Scientist: The target is the minor capsid protein from the Bacillus cereus group: MIEVIDYLMNHIKTKLSSTIVYAPIKVDTLEIGTVSSPKKSIALRLIPSPSGAQYLEGELINRSFQLLTKSPNQKEALASCEAITKELRKLTKGQQPQINNELKITIFEVYVEPAFVEITEAKEYIYTAMFRAEILEN

The starting minibinder is: DKKKAKKILKILYDILIDFVEYLVKENGKNKELRKLLKILKKNKKNYSVETLVEVVSKLDKQVKDDDVKISEEDKILLKQIPKQAMKLQTKLAQ

Folding the sequences together gives this model.
């Protein structure tokens, strides 16, 4: 499933401005800031699941992803989370993306809309959204 | 709109089943996690926001007891699932 994460990260970087994608998109974890050095960070995370639960009858795979946006500027973190979510909501509304010769994203759903998470000790604002993909594997 | 809300509620419930099953595998000695998984699976055909919220509440207690291996990002998932489910319940009641 690294191929799907890489596709999503590249799609986001390609479709959205550097004002929205204000930091490199990390896999799994946000960069840790300190009171003297707060950080701007964006992460896309594959939500853990039992290995058997991802395989449906007939080669469909279900995967869930978590977006996290963090910034000392609250509007920046929120705007990034909202814009990335809006772009990904469109992912399968037209042609279904063919990731490679073997993988196609057939459905992409937002099941947690952009939501405030917390303010860190470093005075950084965190927002999150969550998505579910159905993937056809040939 | 109510059709979409019902679909997303089902996704939230299925994600919670998968997540609790993952936690059971990571915390094999925790009997309470296995009980929570059984409750979710038993009610899968008649899933409800009440069952979802109850399971998450009991899971939060297990996390606070420091007997559950869980990341900070996974704790965010646990907090957001019931919030989103309650919002969808309001839309379905209209």
């Amino acid at each position: 499933m690294i191929e799907v994460i890489d596709y999503l990260m590249n799609h986001i970087k390609t479709k959205l401005s550097s004002t929205i994608v204000y930091a490199p998109i990390k896999v799994d974890t946000l960069e840790i800031g300190t009171v003297s050095s707060p950080k701007k960070s964006i992460a896309l995370r594959l939500i853990p699941s039992p290995s058997g639960a991802q395989y449906l009858e007939g080669e469909l795979i279900n995967r869930s992803f978590q977006l996290l946006t963090k910034s000392p500027n609250q509007k920046e973190a929120l705007a990034s989370c909202e814009a990335i979510t809006k772009e990904l909501r469109k992912l399968t509304k037209g042609q279904q993306p063919q990731i490679n010769n073997e993988l196609k994203i057939t459905i992409f759903e937002v099941y947690v809309e952009p939501a405030f998470v917390e303010i860190t000790e470093a005075k950084e604002y965190i927002y999150t959204a969550m998505f579910r993909a159905e993937i056809l594997e040939n | 709109d109510k059709k979409k809300a019902k679909k997303i509620l089902k996704i939230l419930y299925d994600i919670l089943i998968d997540f609790v099953e993952y936690l059971v595998k990571e915390n094999g000695k925790n009997k309470e996690l296995r009980k929570l998984l059984k409750i979710l699976k038993k009610n899968k055909k008649n899933y409800s926001v009440e069952t979802l919220v109850e399971v998450v509440s009991k899971l939060d207690k297990q996390v606070k007891d420091d007997d559950v291996k869980i990341s900070e990002e996974d704790k965010i998932l646990l907090k957001q699932i019931p919030k989103q489910a309650m919002k969808l319940q309001t839309k379905l009641a209209q």

Colleague: All structures and binding changes here are a model's predictions, not observations.

Scientist: Say whether changing the binder's S to G at position 71, I to H at 76 and Q to Y at 80 raises predicted binding.

Colleague: It doesn't; it lowers it sharply. S71 hydrogen-bonded to the target's R45, I76 lay against V117 and T128, and Q80 against V112, T128 and M130. The variant can't be placed reliably, so its contacts offer no explanation.

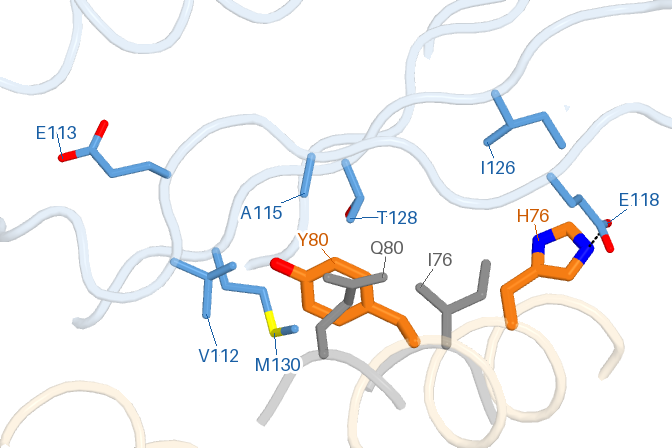
Q to Y at 80 and I to H at 76 near target V112, T128 and M130, with old side chains gray, new ones orange and target residues blue. These views use one predicted model apiece and draw its polar contacts as dashes; a bond that most other predictions lack is treated as absent in the text.

Scientist: With K to E at position 4, E to D at 73 and D to E at 74, is the binder predicted to hold more tightly than the baseline?

Colleague: No, far more weakly, again without a trustworthy pose. E73 and D74 both met the target's R45, D74 through a salt bridge. Their charges survive, so side-chain length may matter, though the charge reversal at 4 could also be responsible.

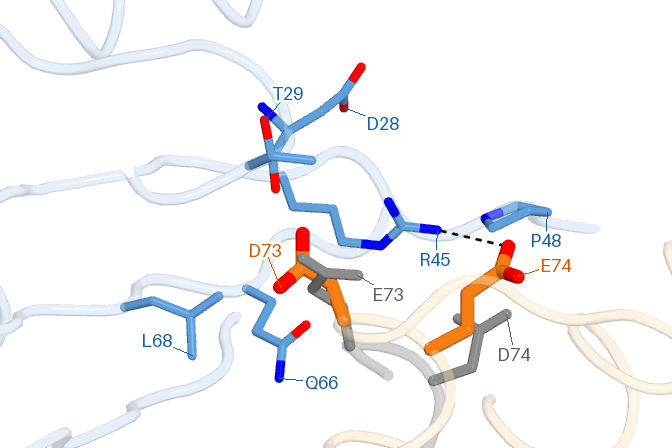
E to D at 73 and D to E at 74, with target R45 and Q66.

Scientist: Would Y to W at position 22 and L to F at 77 be a step backward?

Colleague: No, a large predicted step forward, and the new baseline. W22 keeps the target's P48 and S49, and F77 keeps I47 and M130. The binder's F19 gains P48 and I15 gains S64, while S71 loses its hydrogen bond. Larger aromatics plausibly cover these mostly nonpolar patches better, but neither is tested alone.

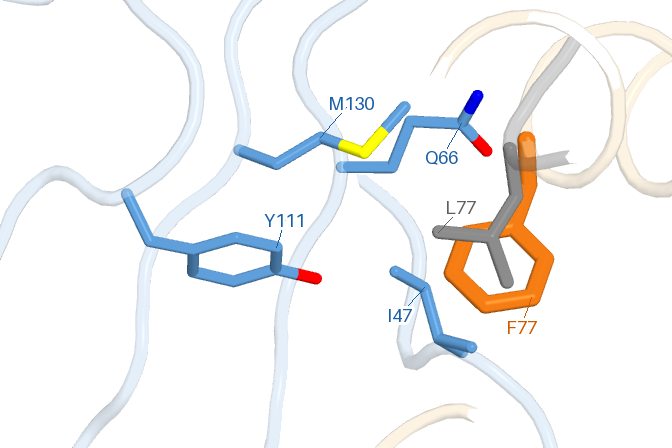
L to F at 77, with target I47 and M130.

Scientist: How do K to R at position 6 and E to A at 21 alter recognition?

Colleague: Predicted recognition is essentially unchanged, so the baseline stays. Neither residue at 6 steadily touches the target. A21 meets the target's P50 as glutamate did, suggesting that contact needs no charge.

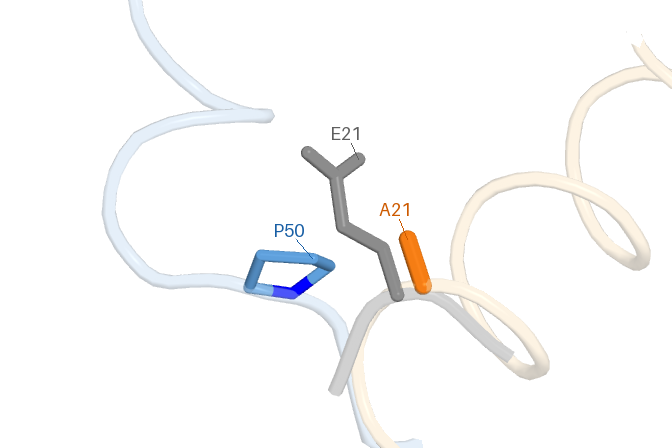
E to A at 21, with target P50.

Scientist: Do D to V at position 18 and F to L at 19 compromise binding?

Colleague: Yes, severely, in the prediction. V18 adds the target's P48 to its S49 and P50 contacts, but L19 comes away from the target, and W22 also loses P48. Aromatic rings stack well on proline, which leucine may be unable to imitate.

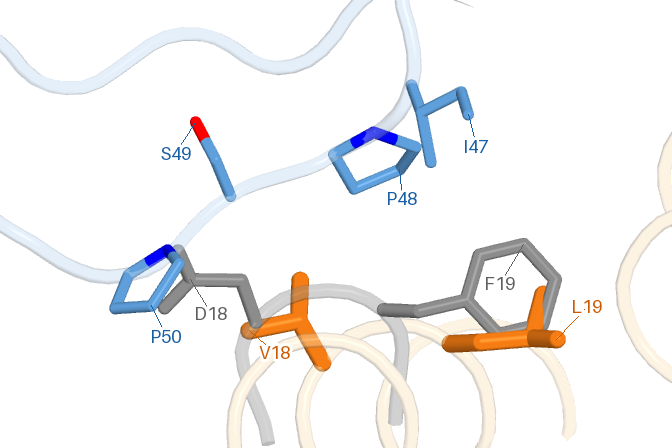
D to V at 18 and F to L at 19, with target P48, S49 and P50.

Scientist: Say whether I to T at position 15, E to Q at 21 and F to L at 77 raise predicted binding.

Colleague: They don't; they lower it. Q21 and L77 keep their predecessors' partners. T15 now hydrogen-bonds to the target's S64 and Y111, where isoleucine simply packed, and touches I47. Those bonds may not repay the cost of burying a hydroxyl.

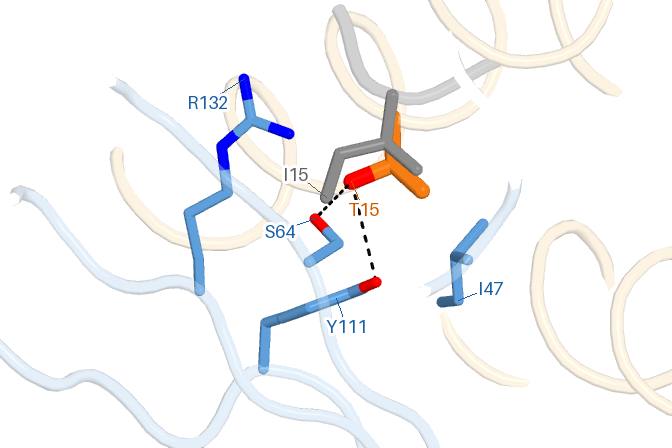
I to T at 15, with target I47, S64 and Y111.

Scientist: Does the variant with F to L at position 19 and E to S at 73 bind more tightly?

Colleague: No; predicted binding is much weaker, and no dependable pose emerges. F19 rested on the target's P48, while E73 lay against T29, R45 and L68 and hydrogen-bonded to the L30 backbone. Serine is probably too short for that.

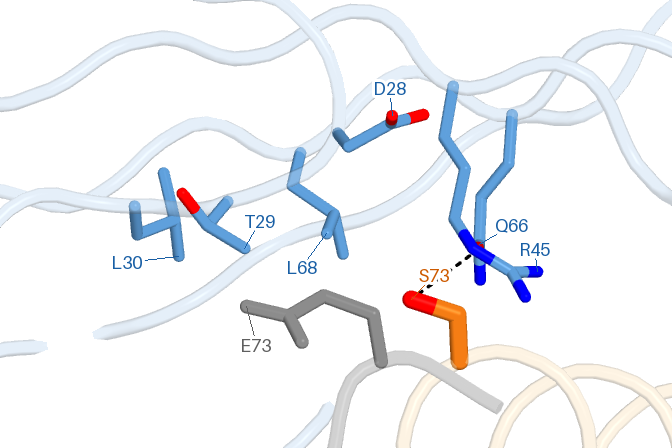
E to S at 73, with target T29, L30, R45 and L68.

Scientist: Would I to A at position 15 and F to I at 19 set the binder back?

Colleague: Yes, predicted binding worsens greatly. A15 loses the target's S64 and only grazes Y111, I19 meets I47 instead of P48, and W22 slips off S49. Both substitutions remove bulk, likely leaving the first helix poorly seated.

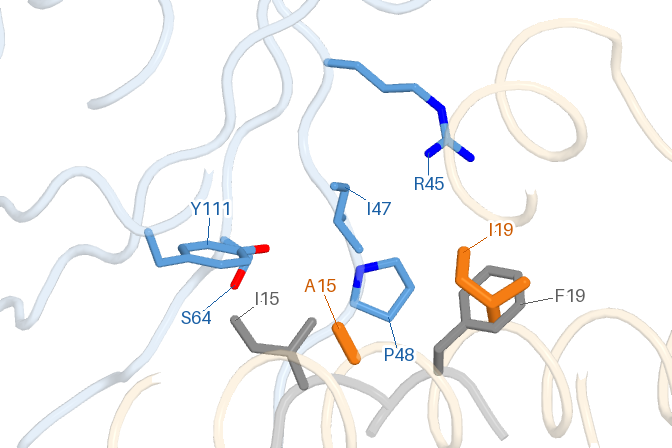
I to A at 15 and F to I at 19, with target I47, P48, S64 and Y111.

Scientist: How do F to H at position 77 and Q to S at 80 affect recognition?

Colleague: It is predicted to stay about level, so neither is kept. H77 retains the target's I47 and M130 and hydrogen-bonds to Y111; S80 trades T128 for V112. The binder's D18 gains a salt bridge with R132, while F19 loses P48. Gains and losses may cancel.

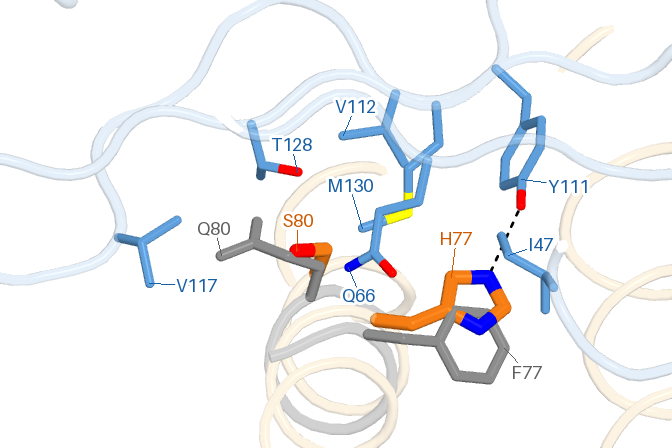
F to H at 77 and Q to S at 80, with target Y111, V112 and M130.

Scientist: Do D to L at position 18 and F to N at 77 compromise binding?

Colleague: Yes, the predicted loss is large. L18 only brushes the target's S49 and P50 region, where aspartate packed. N77 hydrogen-bonds to Q66 but gives up M130, and F19 leaves P48. A small amide probably covers that nonpolar patch poorly.

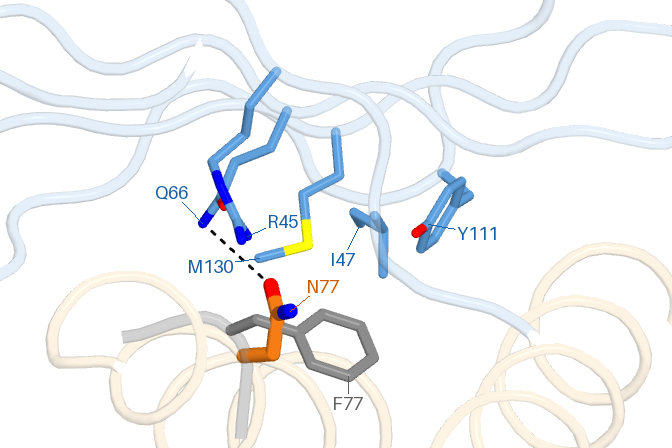
F to N at 77, with target I47, Q66 and M130.

Scientist: Say whether K to H at position 7, E to A at 21 and I to L at 76 raise predicted binding.

Colleague: They do, and all three carry forward. H7 replaces a salt bridge to the target's E109 with a hydrogen bond and packing. L76 keeps L68 and V117 and exchanges T128 for E118 and I126, while the binder's K79 pairs with E118. A21 still touches P50 and looked neutral earlier, so the gain may come from 7 or 76.

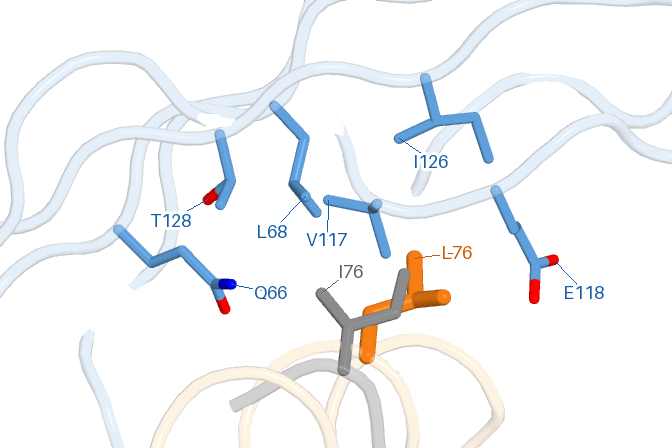
I to L at 76, with target L68, V117, E118 and I126.

Scientist: With I to N at position 8 and E to R at 72, is binding tighter than the baseline's?

Colleague: Yes, it is predicted to be tighter, and this becomes the baseline. N8 settles against the target's Y111, which I8 hardly reached. E72 had no steady partner, and R72 sits near the target's K70, a like charge, so its contacts don't explain the gain.

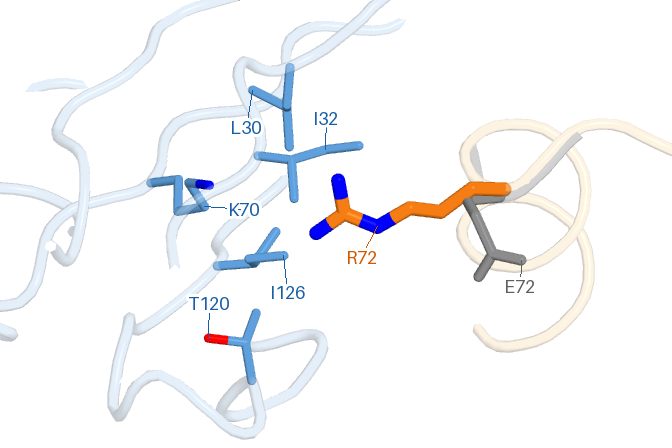
E to R at 72, with target I32 and K70.

Scientist: Would K to V at position 4, D to L at 74 and Q to I at 80 be a step backward?

Colleague: Yes, predicted binding worsens. Salt bridges from K4 to the target's E109 and from D74 to R45 vanish, though L74 touches R45 and P48. I80 keeps only T128, losing V117, M130 and glutamine's hydrogen bond to the F116 backbone. Nonpolar side chains cannot replace those polar links.

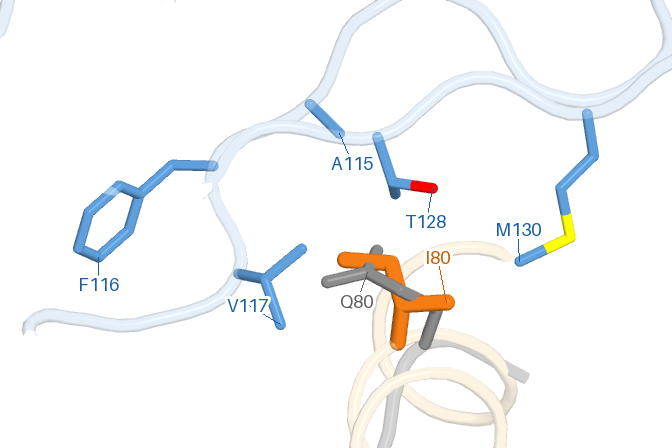
Q to I at 80, with target F116, V117, T128 and M130.

Scientist: How do L to M at position 76 and Q to W at 80 alter recognition?

Colleague: Predicted recognition worsens markedly. M76 keeps leucine's partners. W80 gains the target's V112 but loses M130 and the F116 bond, and the binder's W22 and K25 leave P50. The bulky ring may shift the whole binder.

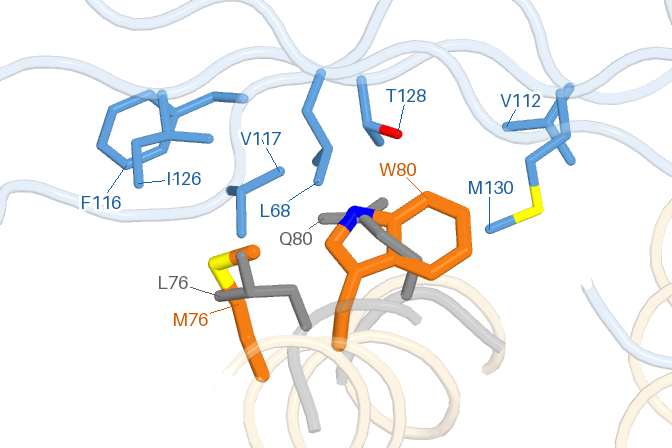
Q to W at 80 and L to M at 76, with target V112, F116 and V117.

Scientist: Do Q to G at position 80, I to M at 81 and L to I at 88 compromise binding?

Colleague: Yes, binding is predicted to drop. Positions 81 and 88 have no lasting target contact before or after. Glycine forfeits all of Q80's contacts and tends to loosen helices, making it the likeliest cause.

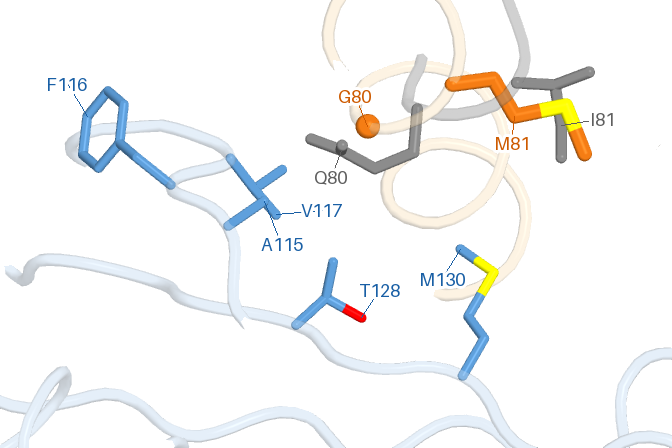
Q to G at 80 and I to M at 81, with target F116, V117 and M130.

Scientist: Say whether F to L at position 77 and Q to G at 80 raise predicted binding.

Colleague: They don't; they lower it steeply. L77 holds the target's I47 and M130 and adds Q66, but G80 again makes no steady contact. Shrinking both neighbours may leave M130 too exposed.

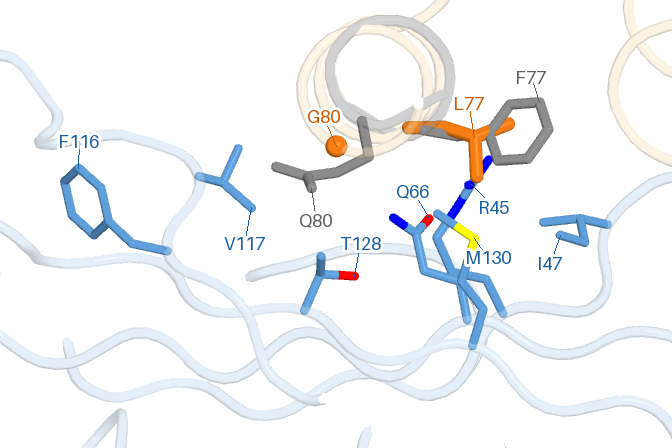
F to L at 77 and Q to G at 80, with target I47, Q66 and M130.

Scientist: Do K to Q at position 25 and F to L at 77 give tighter binding?

Colleague: No, predicted binding is essentially unchanged, and the baseline stands. Q25 still meets the target's P50, and L77 still meets I47 and M130. Leucine seems adequate with Q80 present, hinting that W22 supplied much of the earlier large gain.

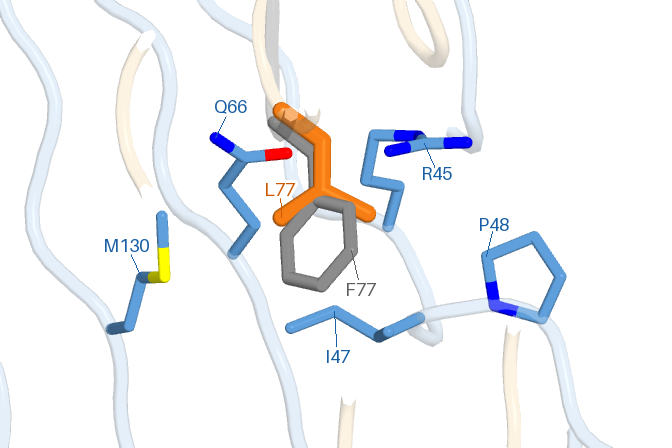
F to L at 77, with target I47 and M130.

Scientist: Which design comes out best?

Colleague: The one carrying H7, N8, A21, W22, R72, L76 and F77, predicted to bind far better than the start, with a confidently modelled interface: DKKKAKHNLKILYDILIDFVAWLVKENGKNKELRKLLKILKKNKKNYSVETLVEVVSKLDKQVKDDDVKISREDKLFLKQIPKQAMKLQTKLAQ

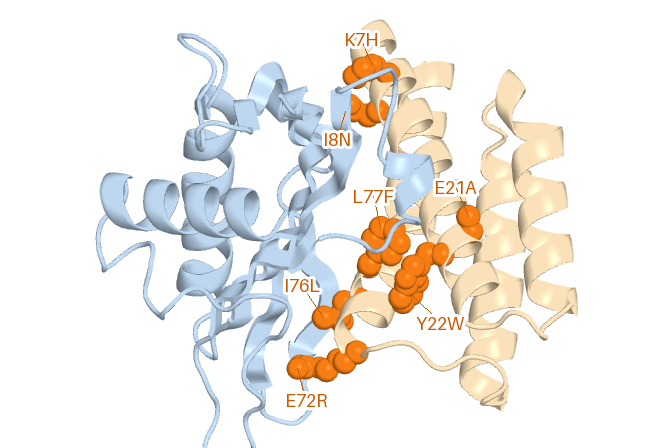
The final complex, target pale blue and binder pale orange, with substituted side chains as orange spheres.

Scientist: What does this target want from a binder?

Colleague: On the binder's first helix, the predictions favor aromatic F19 and W22 against the target's P48 to P50 loop, hydrophobic I15 by I47 and Y111, and polar K4 and H7 facing E109. On the fourth, they favor acidic E73 and D74 around the target's R45, L76 against L68 and V117, a ring or leucine at 77 over I47 and M130, and Q80 reaching the F116 backbone. Binder positions 21 and 25 seem tolerant.

Substitutions came in groups, so individual blame is inferred, but the predictions argue against shrinking 15 or 73, aliphatic residues at 18 or 19, replacing D74, asparagine at 77, and glycine, isoleucine or large aromatics at 80.